# Reading the interface of a minibinder against a fungal But2-domain protein

The starting design was a 71-residue minibinder with four helices, modelled against the ubiquitin 3 binding protein But2 C-terminal domain-containing protein of *Sphaerobolus stellatus*. Every structure and effect described here was computed, and none was measured.

Target sequence: MHFQLSTILSLSILAVSTMASPQFLPGPGVTLSFADGTTEHFPFDTCIPSAEDGLGSTVTFATFSEAVICTLFNQADCDGTVSVPVPFPPIVPVPNPFVAGFIVNSATCSSV

Starting binder: SNKIYIKYYKQGIEELNLPEQTKEDLIKLIEKILEEGLTIEEIIEEYRKILEKAGDMELFEKIKKNIEALQ

Binder helix 1 lay along the target's proline-rich stretch from Val86 to Val99, and helices 2 and 3 met its middle, at Val92 and Pro93. Helix 4 reached from there to the strands bearing target Thr31, Ser33, Phe61 and Thr63. Each mutant was made from, and compared with, the best design so far, called the template.

## 1. L34V

Binder Leu34, in helix 2, grazed target Pro89. Predicted affinity fell with valine, and the template was kept. No reliable pose emerged; the shorter, β-branched side chain may have supported the helix less well.

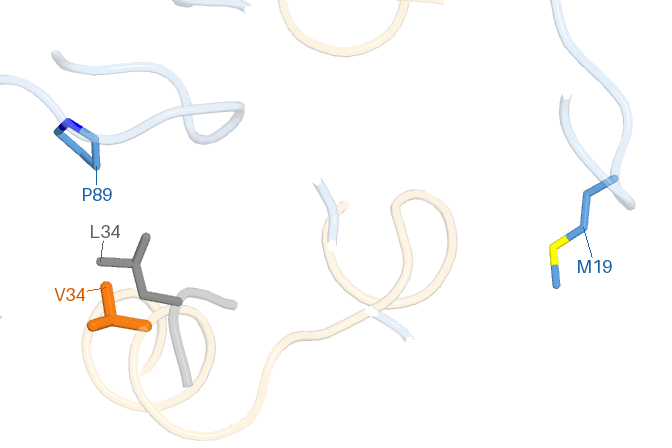
L34V near target Met19 and Pro89, with the old side chain gray, the new one orange and target residues blue. In every panel, a dashed line is a polar contact in that particular model; only those that persist from model to model count as bonds in the text.

## 2. I43V

Binder Ile43, in helix 3, had only a glancing contact with target Ile91. The mutant ranked lower and was dropped. Its placement was uncertain, but losing a methyl group may have loosened the binder's own core.

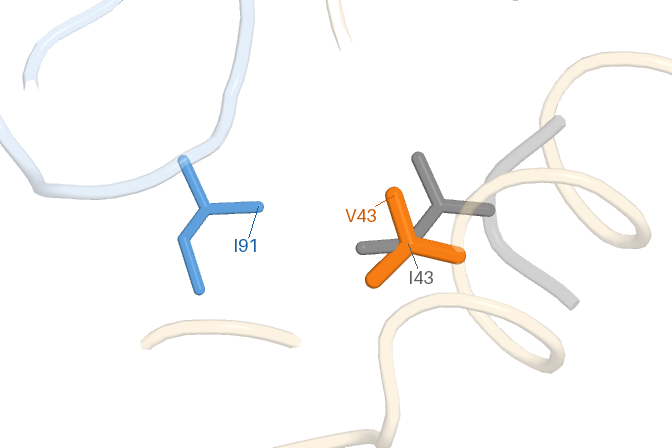
I43V beside target Ile91.

## 3. K62Q+N66L

In binder helix 4, Lys62 had no stable partner, while Asn66 hydrogen-bonded to target Ser33 and Thr63 and rested against the latter. Predicted affinity rose, and this mutant became the template.

Gln62 took up a hydrogen bond to target Ser33. Leu66 packed against target Ser33 and Phe61, its backbone bonding to Thr63, and binder Leu16 also reached that phenylalanine. The pair plausibly added nonpolar cover while keeping a polar partner for the serine, though neither swap was tested alone.

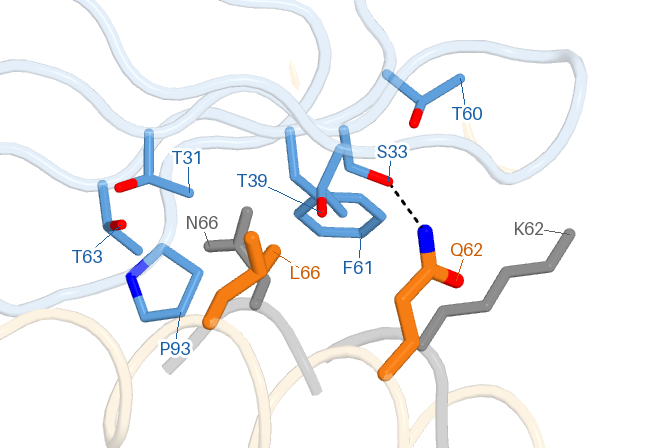
K62Q+N66L among target Thr31, Ser33, Thr39, Thr60, Phe61, Thr63 and Pro93.

## 4. E15Q

Binder Glu15, in helix 1, leaned on target Asn96. The swap was predicted to be harmless, with no gain to change the template. Glutamine kept the contact, suggesting that the charge mattered little.

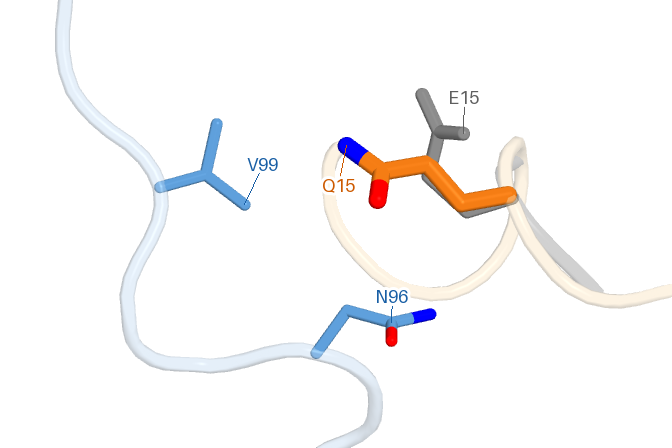
E15Q near target Asn96 and Val99.

## 5. I33R

Binder Ile33, in helix 2, sat against target Val92. The predicted effect was negative, so isoleucine stayed. Arginine still reached the valine, but binder Leu66 lost its backbone bond to target Thr63. A long, flexible side chain probably fitted this spot less snugly.

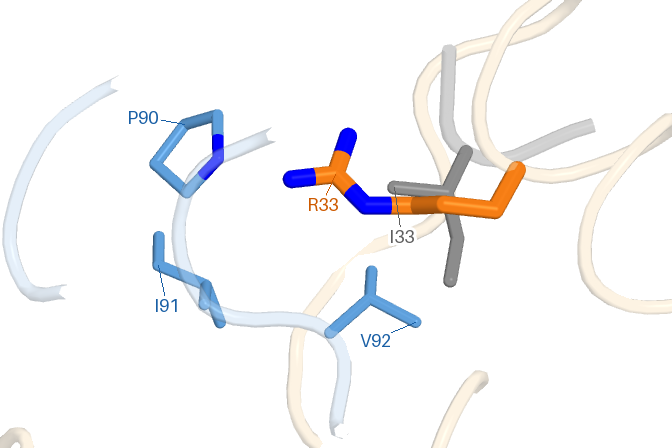
I33R beside target Pro90, Ile91 and Val92.

## 6. I43M+L66W

Binder Ile43 brushed target Ile91, while binder Leu66 met target Ser33 and Phe61 and bonded through its backbone to Thr63. Predicted affinity fell sharply, and the pair was discarded. No dependable complex was modelled. Tryptophan may have crowded the strands, but the methionine could also have contributed.

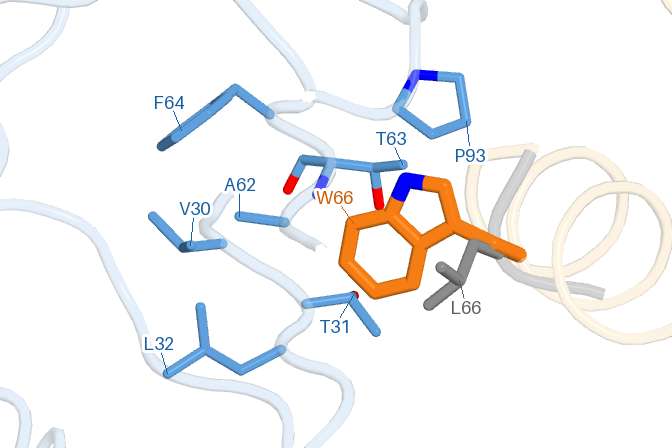
L66W overlaid on the template's pose, near target Val30, Thr31, Leu32, Ala62, Thr63, Phe64 and Pro93.

## 7. I4V

Binder Ile4, early in helix 1, touched target Pro87. Valine was predicted to be tolerated, and the template stood. The contact survived, so the extra methyl group apparently added little.

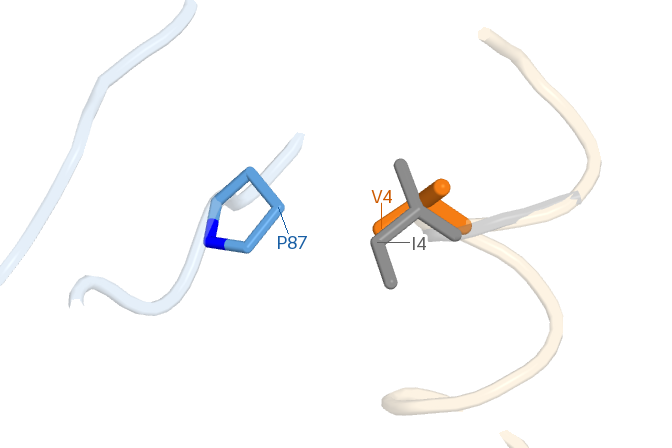
I4V beside target Pro87.

## 8. Y9M

In the template, Tyr9 of binder helix 1 lay against target Val94 and Pro95. Methionine was predicted to be advantageous and was carried forward.

It packed against target Pro89, Val92 and Val94. Binder Leu34, Ile63 and Leu66 gained contacts with target Pro89, Pro93 and Leu32, respectively, while binder Ile30 left target Val92. A flexible nonpolar chain may have followed this uneven loop better than a rigid ring.

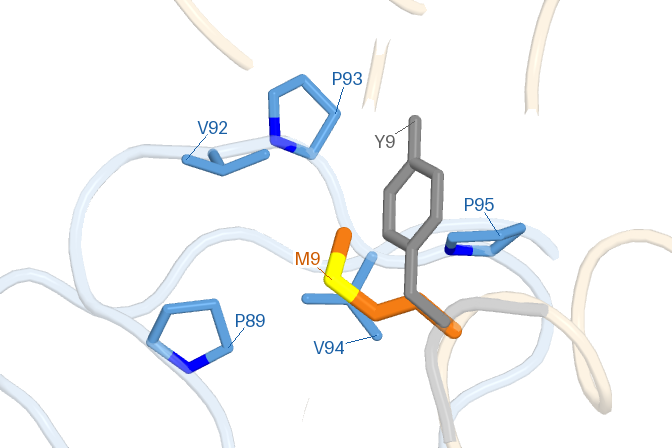
Y9M among target Pro89, Val92, Pro93, Val94 and Pro95.

## 9. L59S

Binder Leu59, in helix 4, rested on target Phe61. With serine, predicted affinity rose substantially, making this the new template.

Ser59 still touched the ring, and binder Tyr47 gained a hydrogen bond to the backbone of target Pro93. Binder Glu15 shifted from target Asn96 to Val99, binder Leu16 moved from target Phe61 to Asn96, and binder Met9 lost target Val92. Removing bulk may have let the whole binder settle differently.

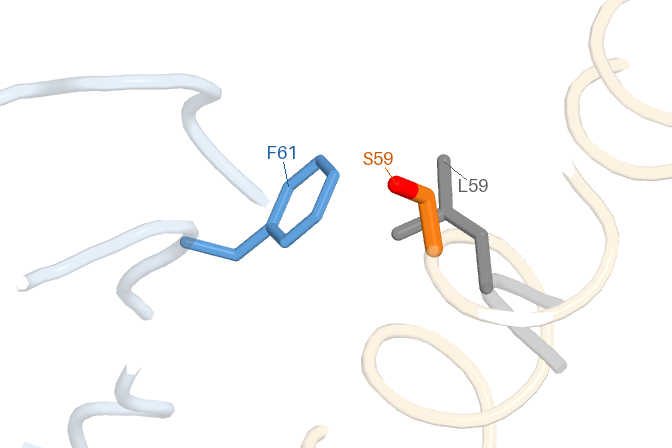
L59S beside target Phe61.

## 10. I4M

Binder Ile4 still packed against target Pro87. This mutant ranked about level with the template and was not adopted. Methionine only skimmed the proline, and binder Gln62 stopped packing against target Phe61, neither at any evident cost.

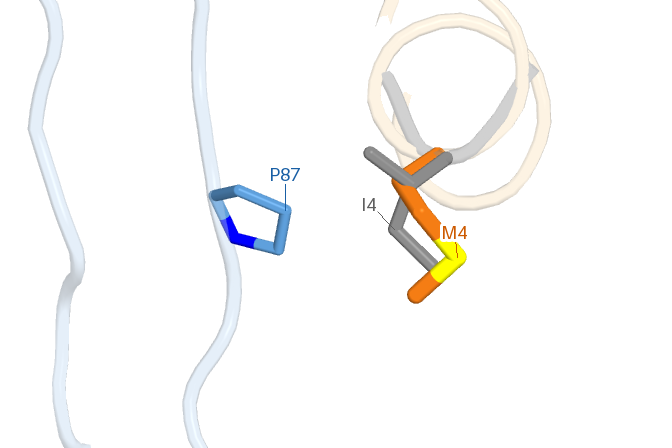
I4M next to target Pro87.

## 11. I13L+L16E

Binder Ile13, in helix 1, contacted target Pro95, and Leu16, in the following loop, contacted target Asn96. Together the swaps were predicted to be harmful and were set aside. Leu13 kept its partner, Glu16 scarcely reached the asparagine, and binder Ile30 regained target Val92. These contacts did not show which swap was responsible.

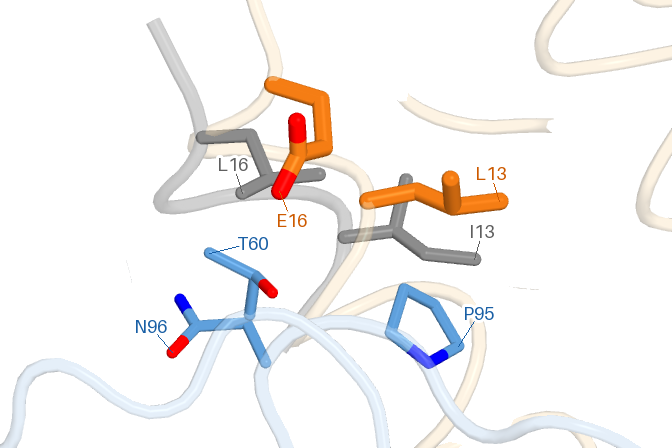
I13L+L16E near target Thr60, Pro95 and Asn96.

## 12. I33M

Binder Ile33 remained against target Val92. The mutant ranked far lower, leaving the template in place. The binder adopted a different pose, in which Met33 had no lasting target contact. Since arginine also fared poorly, isoleucine's compact, branched shape seemed to matter beyond its nonpolar character.

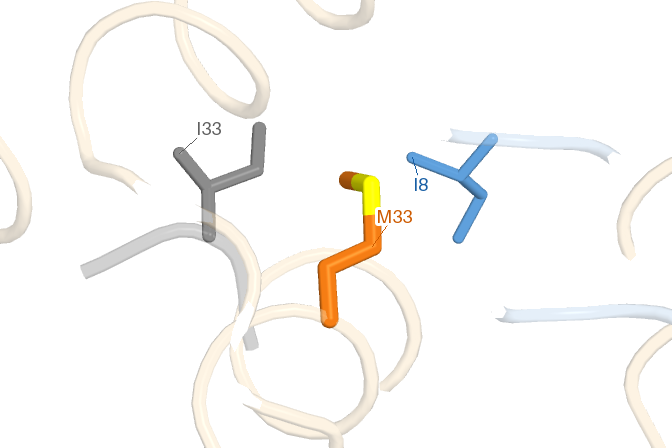
I33M near target Ile8, with the template binder overlaid on the mutant's pose.

## 13. Q11M

Binder Gln11, in helix 1, was just within reach of target Val99. Predicted affinity was essentially unchanged, and glutamine was retained. Methionine made an equally faint contact, probably too peripheral for a nonpolar group to help.

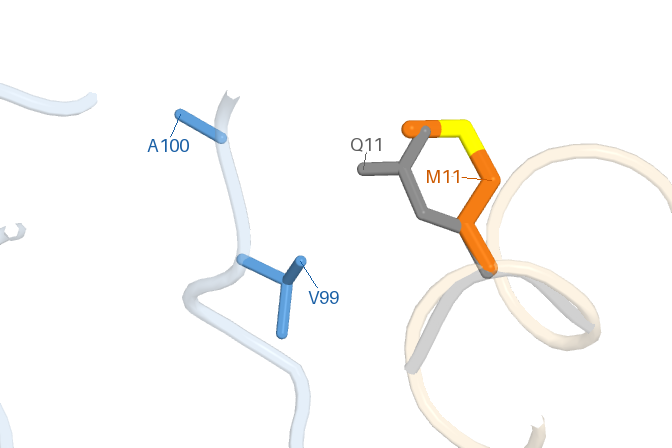
Q11M near target Val99 and Ala100.

## 14. Q62Y

Binder Gln62 now packed against target Ser33 and Phe61, and hydrogen-bonded to Thr60 and the backbone of Phe34. Tyrosine was predicted to be damaging and was not kept.

It spread over target Ser33, Gly37, Thr60 and Phe61 and bonded to the backbone of Ala35, but both earlier hydrogen bonds were gone. Broader contact apparently could not replace an amide able to both donate and accept bonds.

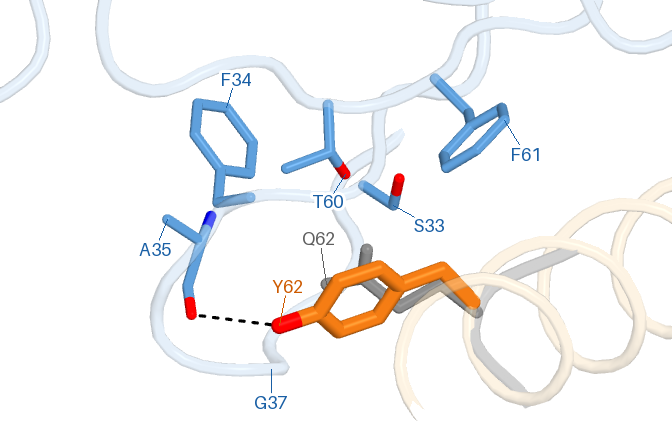
Q62Y with the template binder overlaid on the mutant's pose, near target Ser33, Phe34, Ala35, Gly37, Thr60 and Phe61.

## 15. I63W

Binder Ile63, in helix 4, bridged target Phe61 and Pro93. The predicted effect was strongly negative, and the template was retained. No trustworthy pose was found, perhaps because the large indole ring could not fit where strand and loop met.

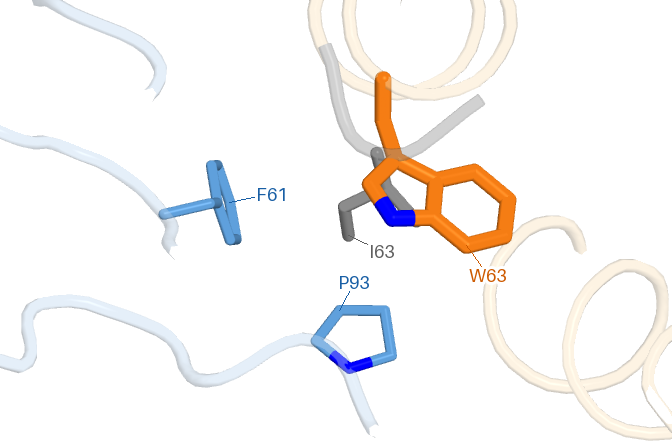
I63W overlaid on the template's pose, beside target Phe61 and Pro93.

## 16. I67R

One helical turn along, binder Ile67 also pressed on target Pro93. Predicted affinity fell steeply, so the swap was dropped. The mutant could not be placed with confidence; burying a charge against the nonpolar proline ring would likely be costly.

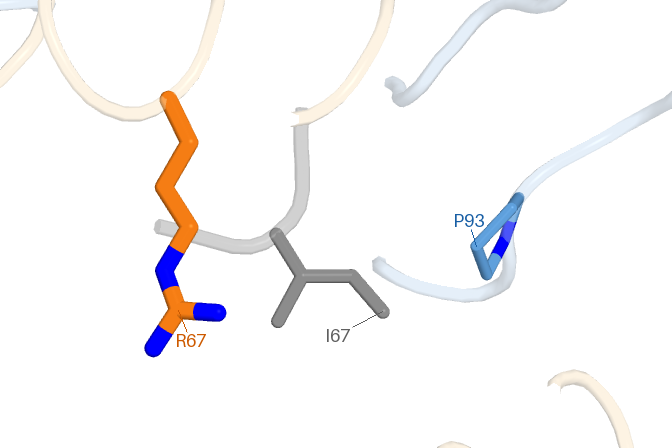
I67R overlaid on the template's pose, beside target Pro93.

## 17. Y5K+I13L

In binder helix 1, Tyr5 covered target Pro87, Phe88 and Pro89, while Ile13 met target Pro95. The pair was predicted to be very harmful and went no further. The pose became unreliable. Losing an aromatic face against the prolines was a plausible cause, but I13L had also appeared in mutant 11, so the blame could not be divided.

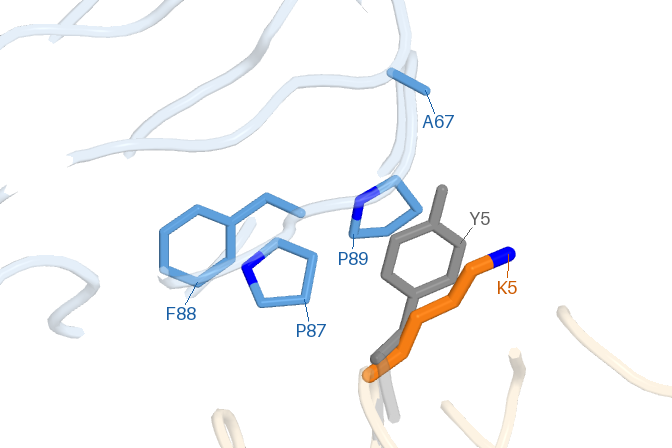
Y5K overlaid on the template's pose, near target Ala67, Pro87, Phe88 and Pro89.

## 18. I4L

Binder Ile4 again started out against target Pro87. The predicted effect was neutral, and isoleucine remained. Leucine made only light contact, which, alongside the valine and methionine results, suggested a forgiving edge position.

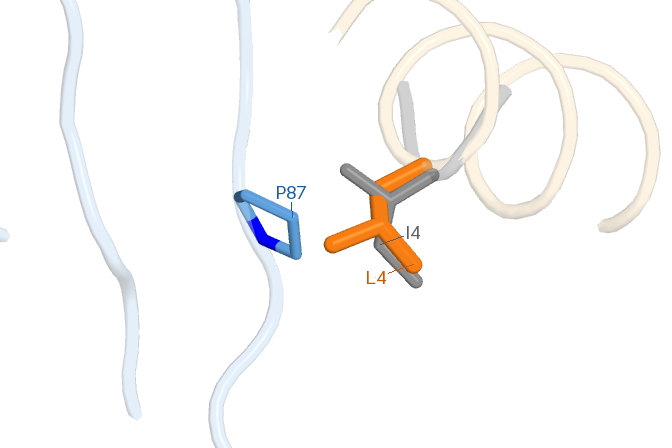
I4L near target Pro87.

## 19. E15Q+L16E

Binder Glu15 lay against target Val99, and binder Leu16 against target Asn96. The mutant ranked much the same as the template and did not replace it.

Gln15 kept its contact, and Glu16 both packed against and hydrogen-bonded to target Asn96, while binder Gln62 lost its packing on target Phe61. Tolerance of L16E here pointed toward I13L as the trouble in mutant 11, without proving it.

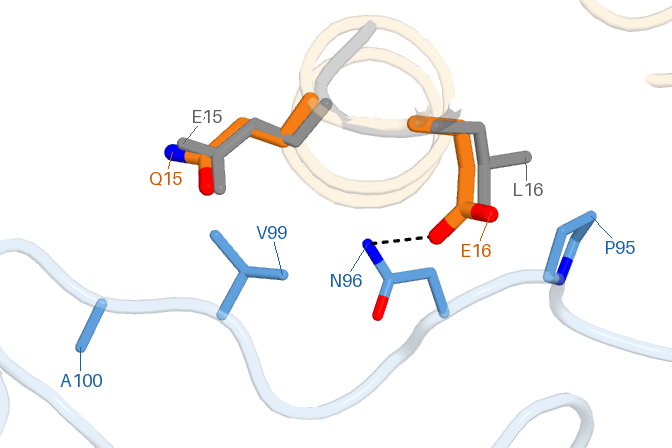
E15Q+L16E near target Pro95, Asn96, Val99 and Ala100.

## The best design

The best design was mutant 9, carrying Y9M+L59S+K62Q+N66L. It ranked far higher than the start, and its interface was predicted with confidence.

Final binder: SNKIYIKYMKQGIEELNLPEQTKEDLIKLIEKILEEGLTIEEIIEEYRKILEKAGDMESFEQIKKLIEALQ

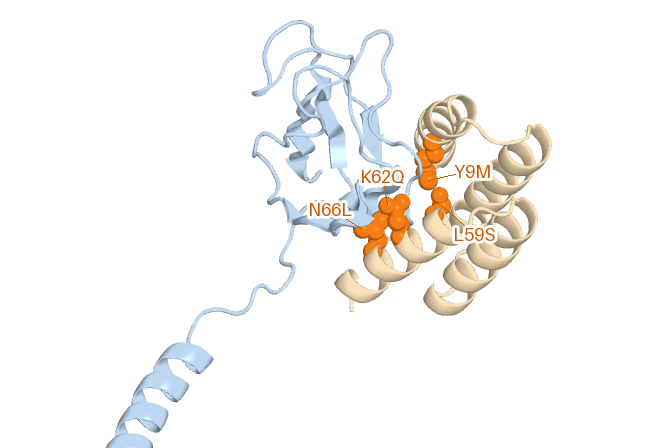
The final complex, with the target pale blue, the binder pale orange and side chains that differ from the start as orange spheres.

## What this target wants from a binder

The predictions favor closely fitted nonpolar side chains along the target's proline-rich stretch. Binder Tyr5 covered target Pro87 to Pro89, with Tyr8 alongside, and flexible Met9 suited the surface at target Pro89 and Val94. Isoleucine was favored at binder position 33 against target Val92, at 63 and 67 against Pro93, and more tentatively at 13 against Pro95. Binder Tyr47 added a hydrogen bond to that loop's backbone.

On the target's strands, the predictions favor a small side chain such as serine at binder position 59 beside Phe61, a hydrogen-bonding glutamine at 62 and, in combination with it, leucine at 66. Binder positions 4, 11 and 15 tolerated the swaps tried but offered no gain.

The changes to avoid, by these predictions, are large aromatic rings at binder positions 62 and 63, and possibly 66; arginine at 33 or 67; methionine at 33; and shortening Leu34 or Ile43 to valine, however faint their contact with the target looks.